# Designing a minibinder against a Mytilus esterase domain protein

The target was an SGNH hydrolase-type esterase domain-containing protein from Mytilus.

Target sequence: MQIVVVGSSHVRRLGTFIYNRQALHNFNLMNCEVKCFGIGGGKVSNSDHVQTILSFIEKNRPEHVIVHIGGNDLDILGASEDTTEELGLRLILLSQTLTTRFEIKSVTICQLLPRQSTRVIALNVYNDLVIKTNRFLKSQIKDQPHCRYWKITGLKNSDRNNYVDGVHFNYDVGMPKYFRNIRGSIIQAMK

Starting binder, 65 residues: SISDLIFEVLYLFLVGGDDPEDLEKIEKKRPKLVREADDSGLSSEEKFLINIISSLQRLLKRRRR

This is the structural model for those sequences.
Amino acid sequence: MQIVVVGSSHVRRLGTFIYNRQALHNFNLMNCEVKCFGIGGGKVSNSDHVQTILSFIEKNRPEHVIVHIGGNDLDILGASEDTTEELGLRLILLSQTLTTRFEIKSVTICQLLPRQSTRVIALNVYNDLVIKTNRFLKSQIKDQPHCRYWKITGLKNSDRNNYVDGVHFNYDVGMPKYFRNIRGSIIQAMK
Amino acid sequence: SISDLIFEVLYLFLVGGDDPEDLEKIEKKRPKLVREADDSGLSSEEKFLINIISSLQRLLKRRRR
């Protein structure tokens, strides 16, 4: 059974975290093979990034795909509620394409994470847009039989101990929590 | 089939992005999709996908203006 985890820098760094820790090889899972593929700065609105992700998925022919991308799509000039709806629709579009045209049995869309710092828009605006995007995703996915919304727990932006730079997880506290959340999503997808 | 037409349009959004040529192809296909969306024979899944297409088109048109 082949599982693929795709996304942006969080997924890329998760892959590195596991690679450097033999005890965590393959998410410490039996009966499956899991591969991580993350694009640093990855955006769902960037067609080159999406094509690269689709190429990786097509090459590996996974039965299940875990998706965690979209945080970078919200930290842009002029971001608004329209931005959150567009991002949510693009993620749903990706999931429907994967299940229907790539013969993938299920797609999991992971909850977007709040941040402690942003590059472009005000932090409080960014985190409000994250909440709105997650609400939209949850509402649109709930009745889709091949798609799942996955809540990420324990990684609140108020807990400074999780982060290196206000966005990325440190390897001592935050990344172990992220690892467990993604591992849980893989286990749920295999059921 | 209507399912194939739906996914052809969705794929242009997915990998074509904001390319004017791809957006123009989507606009040319929209009248047929609207007519077939008014057909009461569509499945709930097909209706959902058509609503995604309509919402994305509306959002992208607003952003260009």
């Amino acid at each position: 059974m082949q599982i693929v985890v795709v996304g942006s820098s969080h997924v890329r760094r998760l892959g590195t975290f596991i690679y450097n820790r033999q005890a965590l090889h393959n998410f410490n899972l039996m009966n499956c093979e899991v591969k991580c593929f993350g694009i640093g700065g990855g955006k769902v609105s960037n067609s080159d990034h999406v094509q690269t992700i689709l190429s990786f998925i097509e090459k590996n022919r996974p039965e299940h795909v875990i998706v965690h991308i979209g945080g970078n799509d919200l930290d842009i000039l002029g971001a608004s509620e329209d931005t959150t709806e567009e991002l949510g629709l693009r993620l749903i579009l990706l999931s429907q394409t994967l299940t229907t045209r790539f013969e993938i049995k299920s797609v999991t869309i992971c909850q977007l994470l709040p941040r402690q710092s942003t590059r472009v828009i005000a932090l409080n605006v960014y985190n409000d847009l994250v909440i709105k995007t997650n609400r939209f995703l949850k509402s649109q996915i709930k009745d889709q039989p091949h798609c799942r919304y996955w809540k990420i727990t324990g990684l609140k932006n108020s807990d400074r101990n999780n982060y290196v730079d206000g966005v990325h997880f440190n390897y001592d506290v935050g990344m172990p929590k992220y690892f467990r959340n993604i591992r849980g999503s893989i286990i749920q997808a295999m059921k | 089939s209507i399912s194939d037409l739906i996914f052809e349009v969705l794929y242009l959004f997915l990998v074509g992005g904001d390319d004017p040529e791809d957006l123009e192809k989507i606009e040319k296909k929209r009248p047929k999709l609207v007519r077939e969306a008014d057909d009461s024979g569509l499945s709930s899944e097909e209706k959902f996908l058509i609503n995604i297409i309509s919402s994305l088109q509306r959002l992208l048109k607003r952003r260009r203006r």

All structures and binding outcomes here were estimated by computation, and none was measured.

## 1. Binder positions 13, 48 and 56

Given valine in place of Phe13, leucine in place of Phe48 and tyrosine in place of Leu56, the model expected weaker binding than for the starting design. Phe13's backbone had hydrogen-bonded to target Arg90, Phe48 had rested on target Ile92 and Gln144, and Leu56 on target Leu89. The candidate could not be placed reliably, so its contacts offered no explanation, and it was dropped.

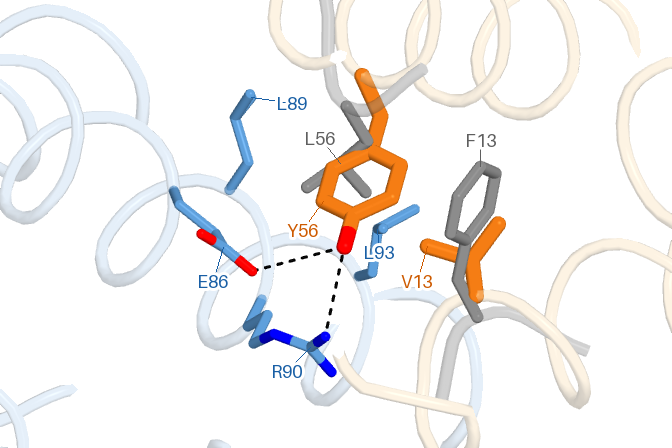
Tyrosine in place of Leu56 and valine in place of Phe13 near target Glu86, Leu89, Arg90 and Leu93, with old side chains gray, new ones orange and target residues blue. Here and below, any dashes link polar atoms that lie close in one sampled model; some don't hold up in repeat predictions, and the text doesn't count them.

## 2. Binder positions 49, 59 and 63

With phenylalanine in place of Leu49, valine in place of Leu59 and histidine in place of Arg63, predicted affinity decreased. Leu49 had touched target Gln96, Leu59 had lain across target Asp82, Glu85 and Glu86, and Arg63 had formed a salt bridge with that Glu86. Losing the charge pair may have hurt, but the binding geometry was again uncertain. The starting design stayed.

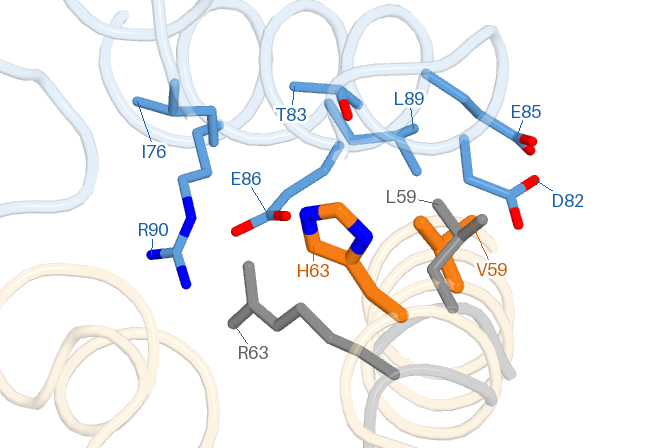
Valine in place of Leu59 and histidine in place of Arg63, near target Asp82, Glu85 and Glu86.

## 3. Binder positions 14, 59 and 60

When proline in place of Leu14, glutamate in place of Leu59 and phenylalanine in place of Leu60 were introduced, modelled binding weakened. Leu14 had nestled among target Val50, Leu54, Leu93, Leu94 and Thr97. Proline disrupts helices, and glutamate at 59 would face acidic target residues. Without a trustworthy complex, both explanations remained guesses. The candidate was discarded.

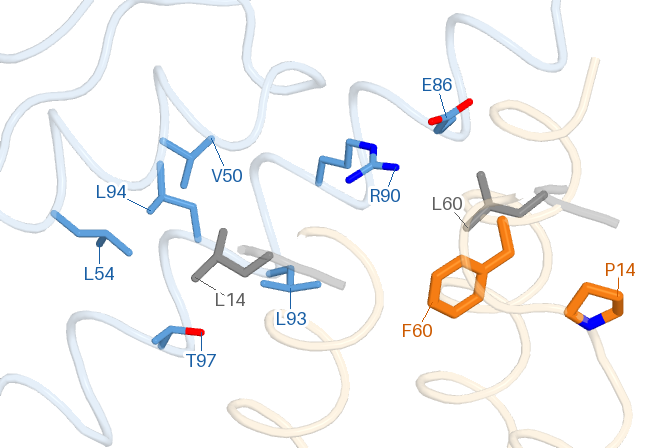
Proline in place of Leu14 and phenylalanine in place of Leu60, overlaid on the earlier design's pose near target Leu54, Glu86, Arg90 and Leu93.

## 4. Binder position 45

Incorporating tyrosine in place of Glu45 boosted predicted affinity. The glutamate had only grazed target Gln96 and Thr100, whereas tyrosine hydrogen-bonded to both and lay against the glutamine. A broad ring tipped with a hydroxyl apparently suited this polar, uncharged patch. This became the best design so far.

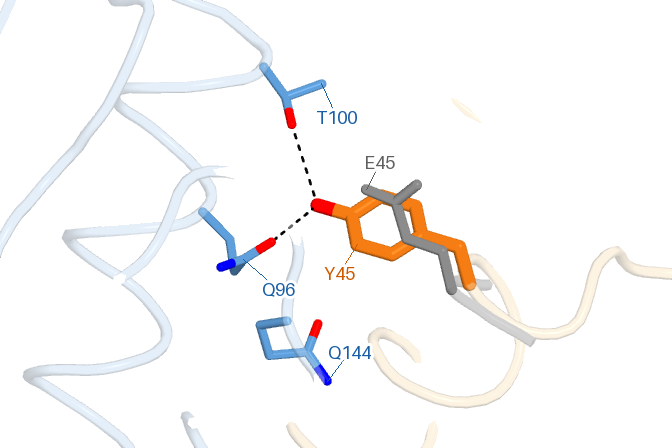
Tyrosine in place of Glu45, beside target Gln96, Thr100 and Gln144.

## 5. Binder position 55

Given lysine in place of Ser55, the model expected diminished binding. Serine had scarcely reached target Glu85 and Leu89. Lysine leaned on the leucine but formed no salt bridge, while binder Leu56 lost contact with target Glu86. The longer chain may have disturbed its neighbor, and serine was retained.

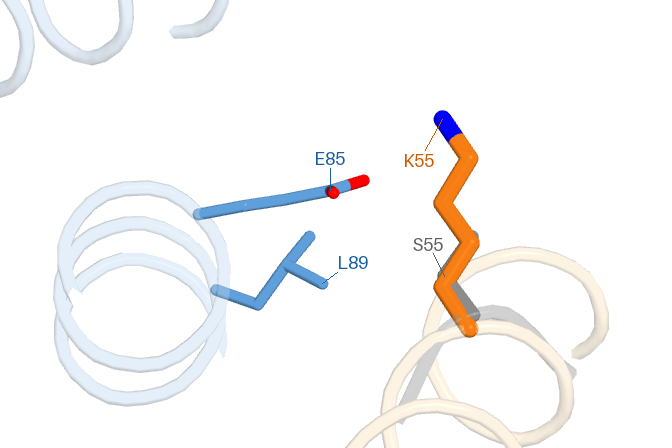
Lysine in place of Ser55, near target Glu85 and Leu89.

## 6. Binder position 13

As a result of leucine in place of Phe13, computed affinity increased. The backbone hydrogen bond to target Arg90 gave way to hydrophobic contact with target Leu93. Binder Tyr11 also settled against target Arg101, although binder Asp4 lost its salt bridge there. Better nonpolar fit plausibly outweighed the polar losses, and the swap was carried forward.

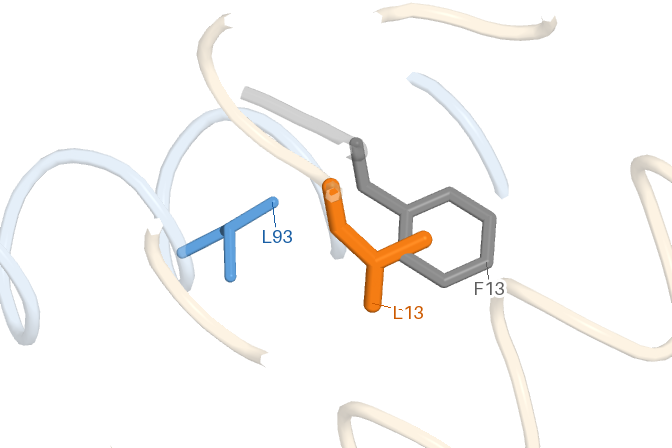
Leucine in place of Phe13, beside target Leu93.

## 7. Binder positions 7, 15 and 31

When threonine in place of Phe7, threonine in place of Val15 and lysine in place of Pro31 entered the best design so far, predicted binding improved. Thr7 touched target Arg101 as well as Thr100, and Thr15 added a backbone hydrogen bond to the existing contact with target Gln51. Position 31 remained off the interface, while binder Tyr11 reached target Phe102. No swap could be credited alone, and all three were kept.

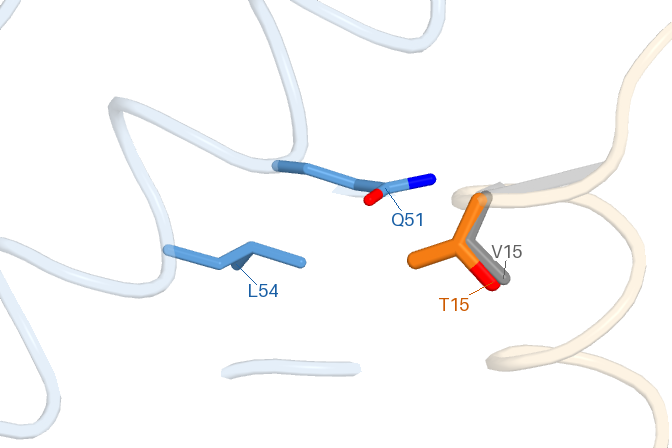
Threonine in place of Val15, near target Gln51 and Leu54.

## 8. Binder positions 13, 15 and 49

Incorporating glutamine in place of Leu13, serine in place of Thr15 and phenylalanine in place of Leu49 sharply reduced predicted affinity. Gln13 hardly met target Leu93, and Ser15 let go of target Gln51, while Phe49 preserved contact with target Gln96. More polar side chains on the first helix probably gave up useful packing. None was adopted.

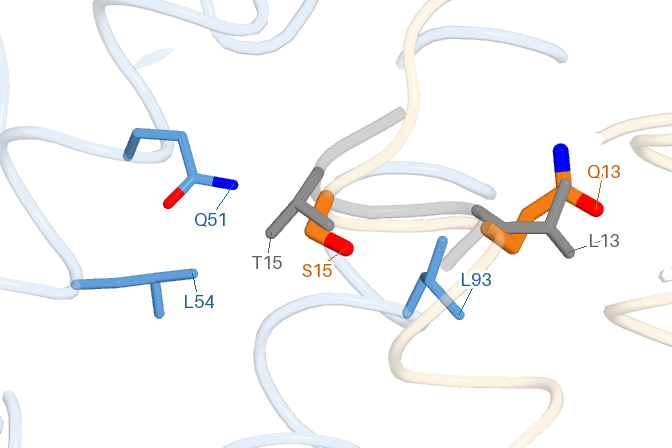
Glutamine in place of Leu13 and serine in place of Thr15, with target Gln51, Leu54 and Leu93.

## 9. Binder position 58

Given lysine in place of Arg58, the model expected essentially unaltered binding. Neither residue made lasting contact with the target, and both are positively charged, which likely explained the tolerance. Arginine stayed.

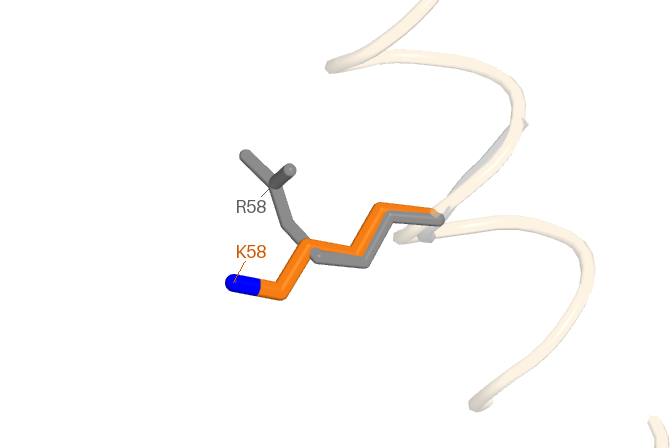
Lysine in place of Arg58, with no target residue close enough to draw.

## 10. Binder positions 14, 45 and 48

With glutamate in place of Leu14, methionine in place of Tyr45 and leucine in place of Phe48, predicted affinity fell steeply. Glu14 abandoned the hydrophobic pocket around target Leu54 and Leu94, Met45 lost the hydrogen bond to target Gln96, and the binder shifted, though Leu48 still lay on target Ile92. Burying a charge is costly, making Glu14 a likely but unproven culprit. The candidate was rejected.

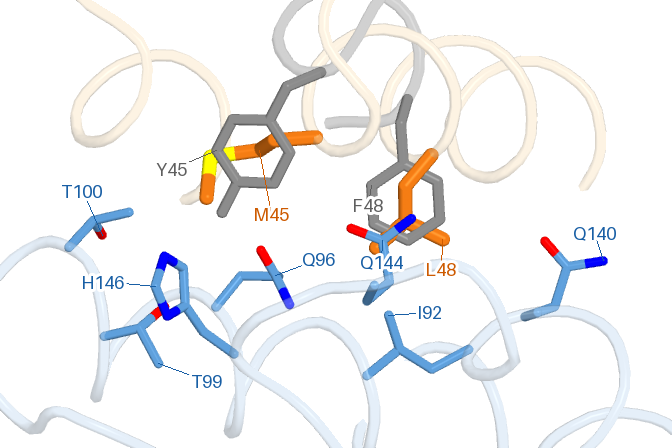
Leucine in place of Phe48 and methionine in place of Tyr45, near target Ile92, Gln96, Thr100 and Gln144.

## 11. Binder positions 7, 49 and 64

When valine in place of Thr7, asparagine in place of Leu49 and leucine in place of Arg64 were introduced, modelled binding improved. Val7 kept the contacts with target Thr100 and Arg101, and position 64 stayed clear of the target. Asn49 turned simple packing against target Gln96 into a hydrogen bond, a plausible contribution since amides pair well. Together the swaps gave the new best design so far.

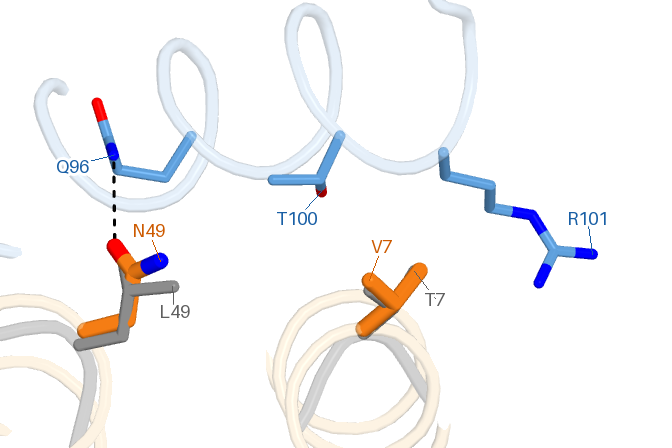
Valine in place of Thr7 and asparagine in place of Leu49, with target Gln96, Thr100 and Arg101.

## 12. Binder positions 11, 13 and 48

Incorporating arginine in place of Tyr11, valine in place of Leu13 and arginine in place of Phe48 greatly reduced computed affinity. Tyr11 had covered target Thr97, Arg101 and Phe102, whereas Arg11 brought positive charge near that arginine. The shorter Val13 only brushed target Leu93. Arg48 left target Ile92 and hydrogen-bonded to the backbone of target Asp143, apparently too little compensation. These swaps were dropped.

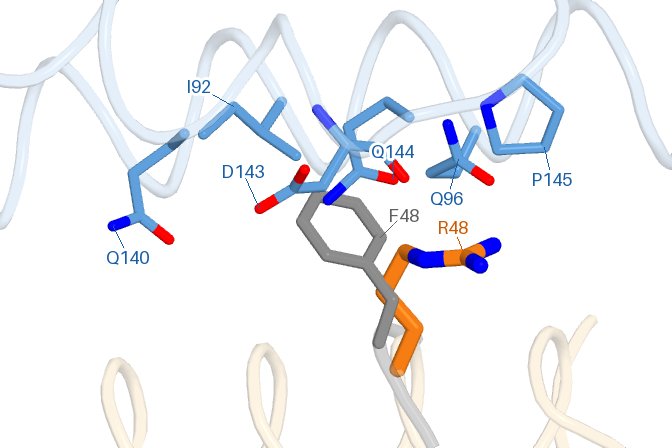
Arginine in place of Phe48, near target Ile92, Asp143 and Gln144.

## 13. Binder position 49

Given isoleucine in place of Asn49, the model expected diminished binding. Isoleucine touched target Gln96 but could not hydrogen-bond to it, and binder Tyr11, Tyr45 and Ile52 each lost a contact. This lone swap suggested that the amide mattered, and asparagine remained.

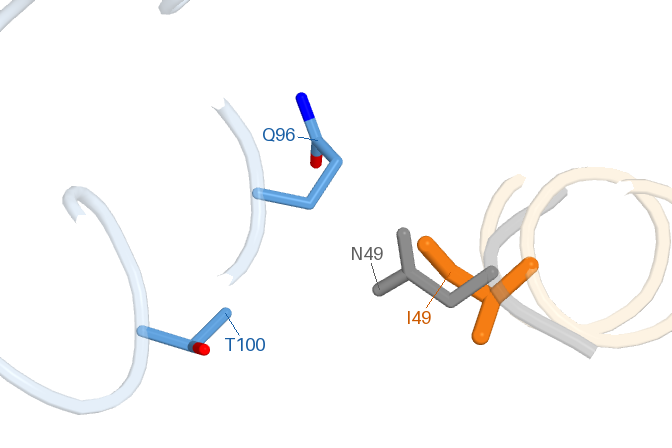
Isoleucine in place of Asn49, beside target Gln96 and Thr100.

## 14. Binder positions 7, 48 and 60

With threonine in place of Val7, proline in place of Phe48 and aspartate in place of Leu60, predicted affinity decreased greatly. Thr7 matched valine's contacts. Pro48 traded target Ile92, Gln96 and Gln144 for target Pro145, and Asp60 sat near the like-charged target Glu86. Lost packing, helix strain and repulsion could all have contributed. The candidate was set aside.

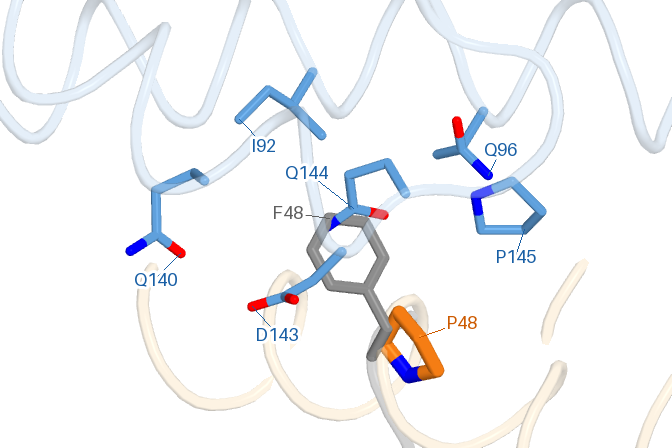
Proline in place of Phe48, near target Ile92, Gln96, Gln144 and Pro145.

## 15. Binder positions 18, 59 and 62

When threonine in place of Asp18, methionine in place of Leu59 and methionine in place of Arg62 were introduced, predicted binding was essentially unchanged. Salt bridges from Asp18 to target Arg90 and from Arg62 to target Asp82 vanished. However, Asp18's unfavorable closeness to target Glu86 also ended, and Met59 reached target Asp82. Gains and losses may have cancelled, and nothing was carried forward.

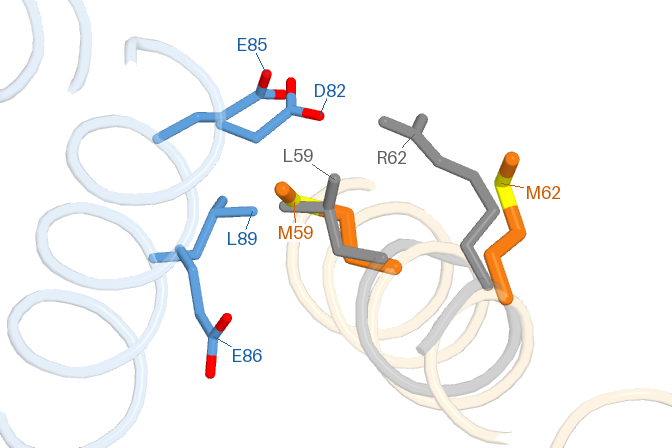
Methionines in place of Leu59 and Arg62, near target Asp82, Glu85 and Glu86.

## 16. Binder positions 10, 55 and 60

Incorporating serine in place of Leu10, phenylalanine in place of Ser55 and glutamate in place of Leu60 cut modelled affinity severely. Ser10 kept target Leu93 but lost target Gln96, and binder Leu14 slipped from target Val50 and Leu54. Phe55 met target Leu89 as serine had, and Glu60 found no steady partner. The first helix seemed less well seated, and the swaps were discarded.

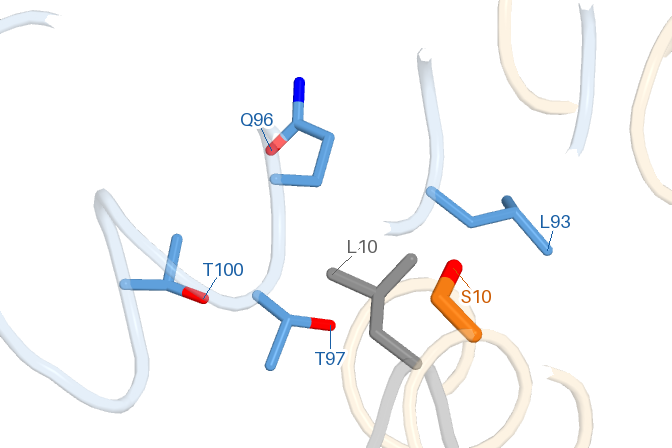
Serine in place of Leu10, near target Leu93, Gln96 and Thr97.

## 17. Binder positions 15, 49 and 62

Given tyrosine in place of Thr15, glutamine in place of Asn49 and histidine in place of Arg62, the model expected much weaker binding. Tyr15 rested on target Gln51, which threonine by then only skimmed, and Gln49 preserved the hydrogen bond to target Gln96. His62 lost the salt bridge to target Asp82, while binder Val7 and Tyr45 both left target Thr100. The contacts did not clearly explain so large a drop. The candidate was rejected.

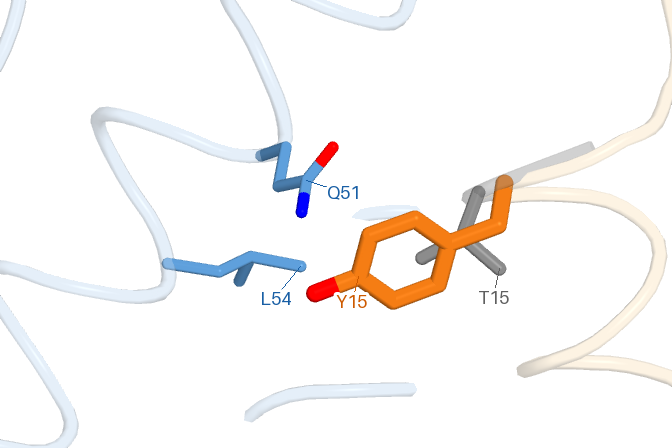
Tyrosine in place of Thr15, near target Gln51 and Leu54.

## 18. Binder position 60

As a result of phenylalanine in place of Leu60, predicted affinity held about level. The ring lay against target Glu86 and Arg90, which leucine had hardly reached. Binder Asp18 lost its salt bridge and binder Ile52 left target Leu89, perhaps offsetting the gain. Leucine was retained.

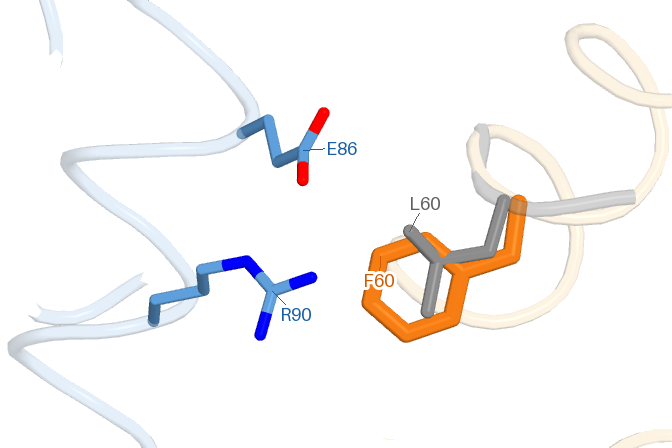
Phenylalanine in place of Leu60, beside target Glu86 and Arg90.

## What the target favored

Candidate 11 was the best overall, with a confidently modelled interface and far better predicted binding than the start. It carried the swaps from candidates 4, 6, 7 and 11, with valine superseding threonine at position 7.

Final binder: SISDLIVEVLYLLLTGGDDPEDLEKIEKKRKKLVREADDSGLSSYEKFNINIISSLQRLLKRRLR

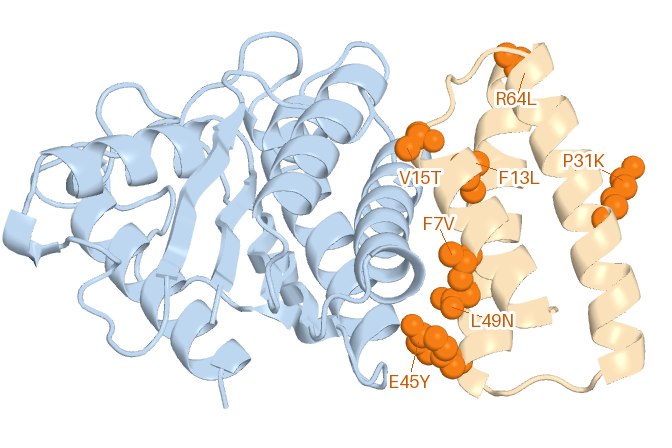
The whole final complex, with the target pale blue, the binder pale orange and side chains that differ from the start as orange spheres.

The predictions favored a hydrophobic center, with binder Leu10, Leu13 and Leu14 around target Leu93, and Phe48, Ile52 and Leu56 along target Ile92 and Leu89. Beside it, they favored binder Tyr11 and a compact residue at 7 against target Arg101, with Tyr45 and Asn49 hydrogen-bonding to target Gln96. Single swaps directly supported only Leu13, Tyr45 and Asn49 among these. Peripheral salt bridges seemed more negotiable, and binder positions 58 and 60 tolerated lysine and phenylalanine, respectively.

The predictions disfavored lysine at binder position 55 and isoleucine at 49. On the weaker evidence of combined swaps, they also argued against helix prolines, polar or charged replacements in the hydrophobic center, and like charges facing target Glu86 or Arg101.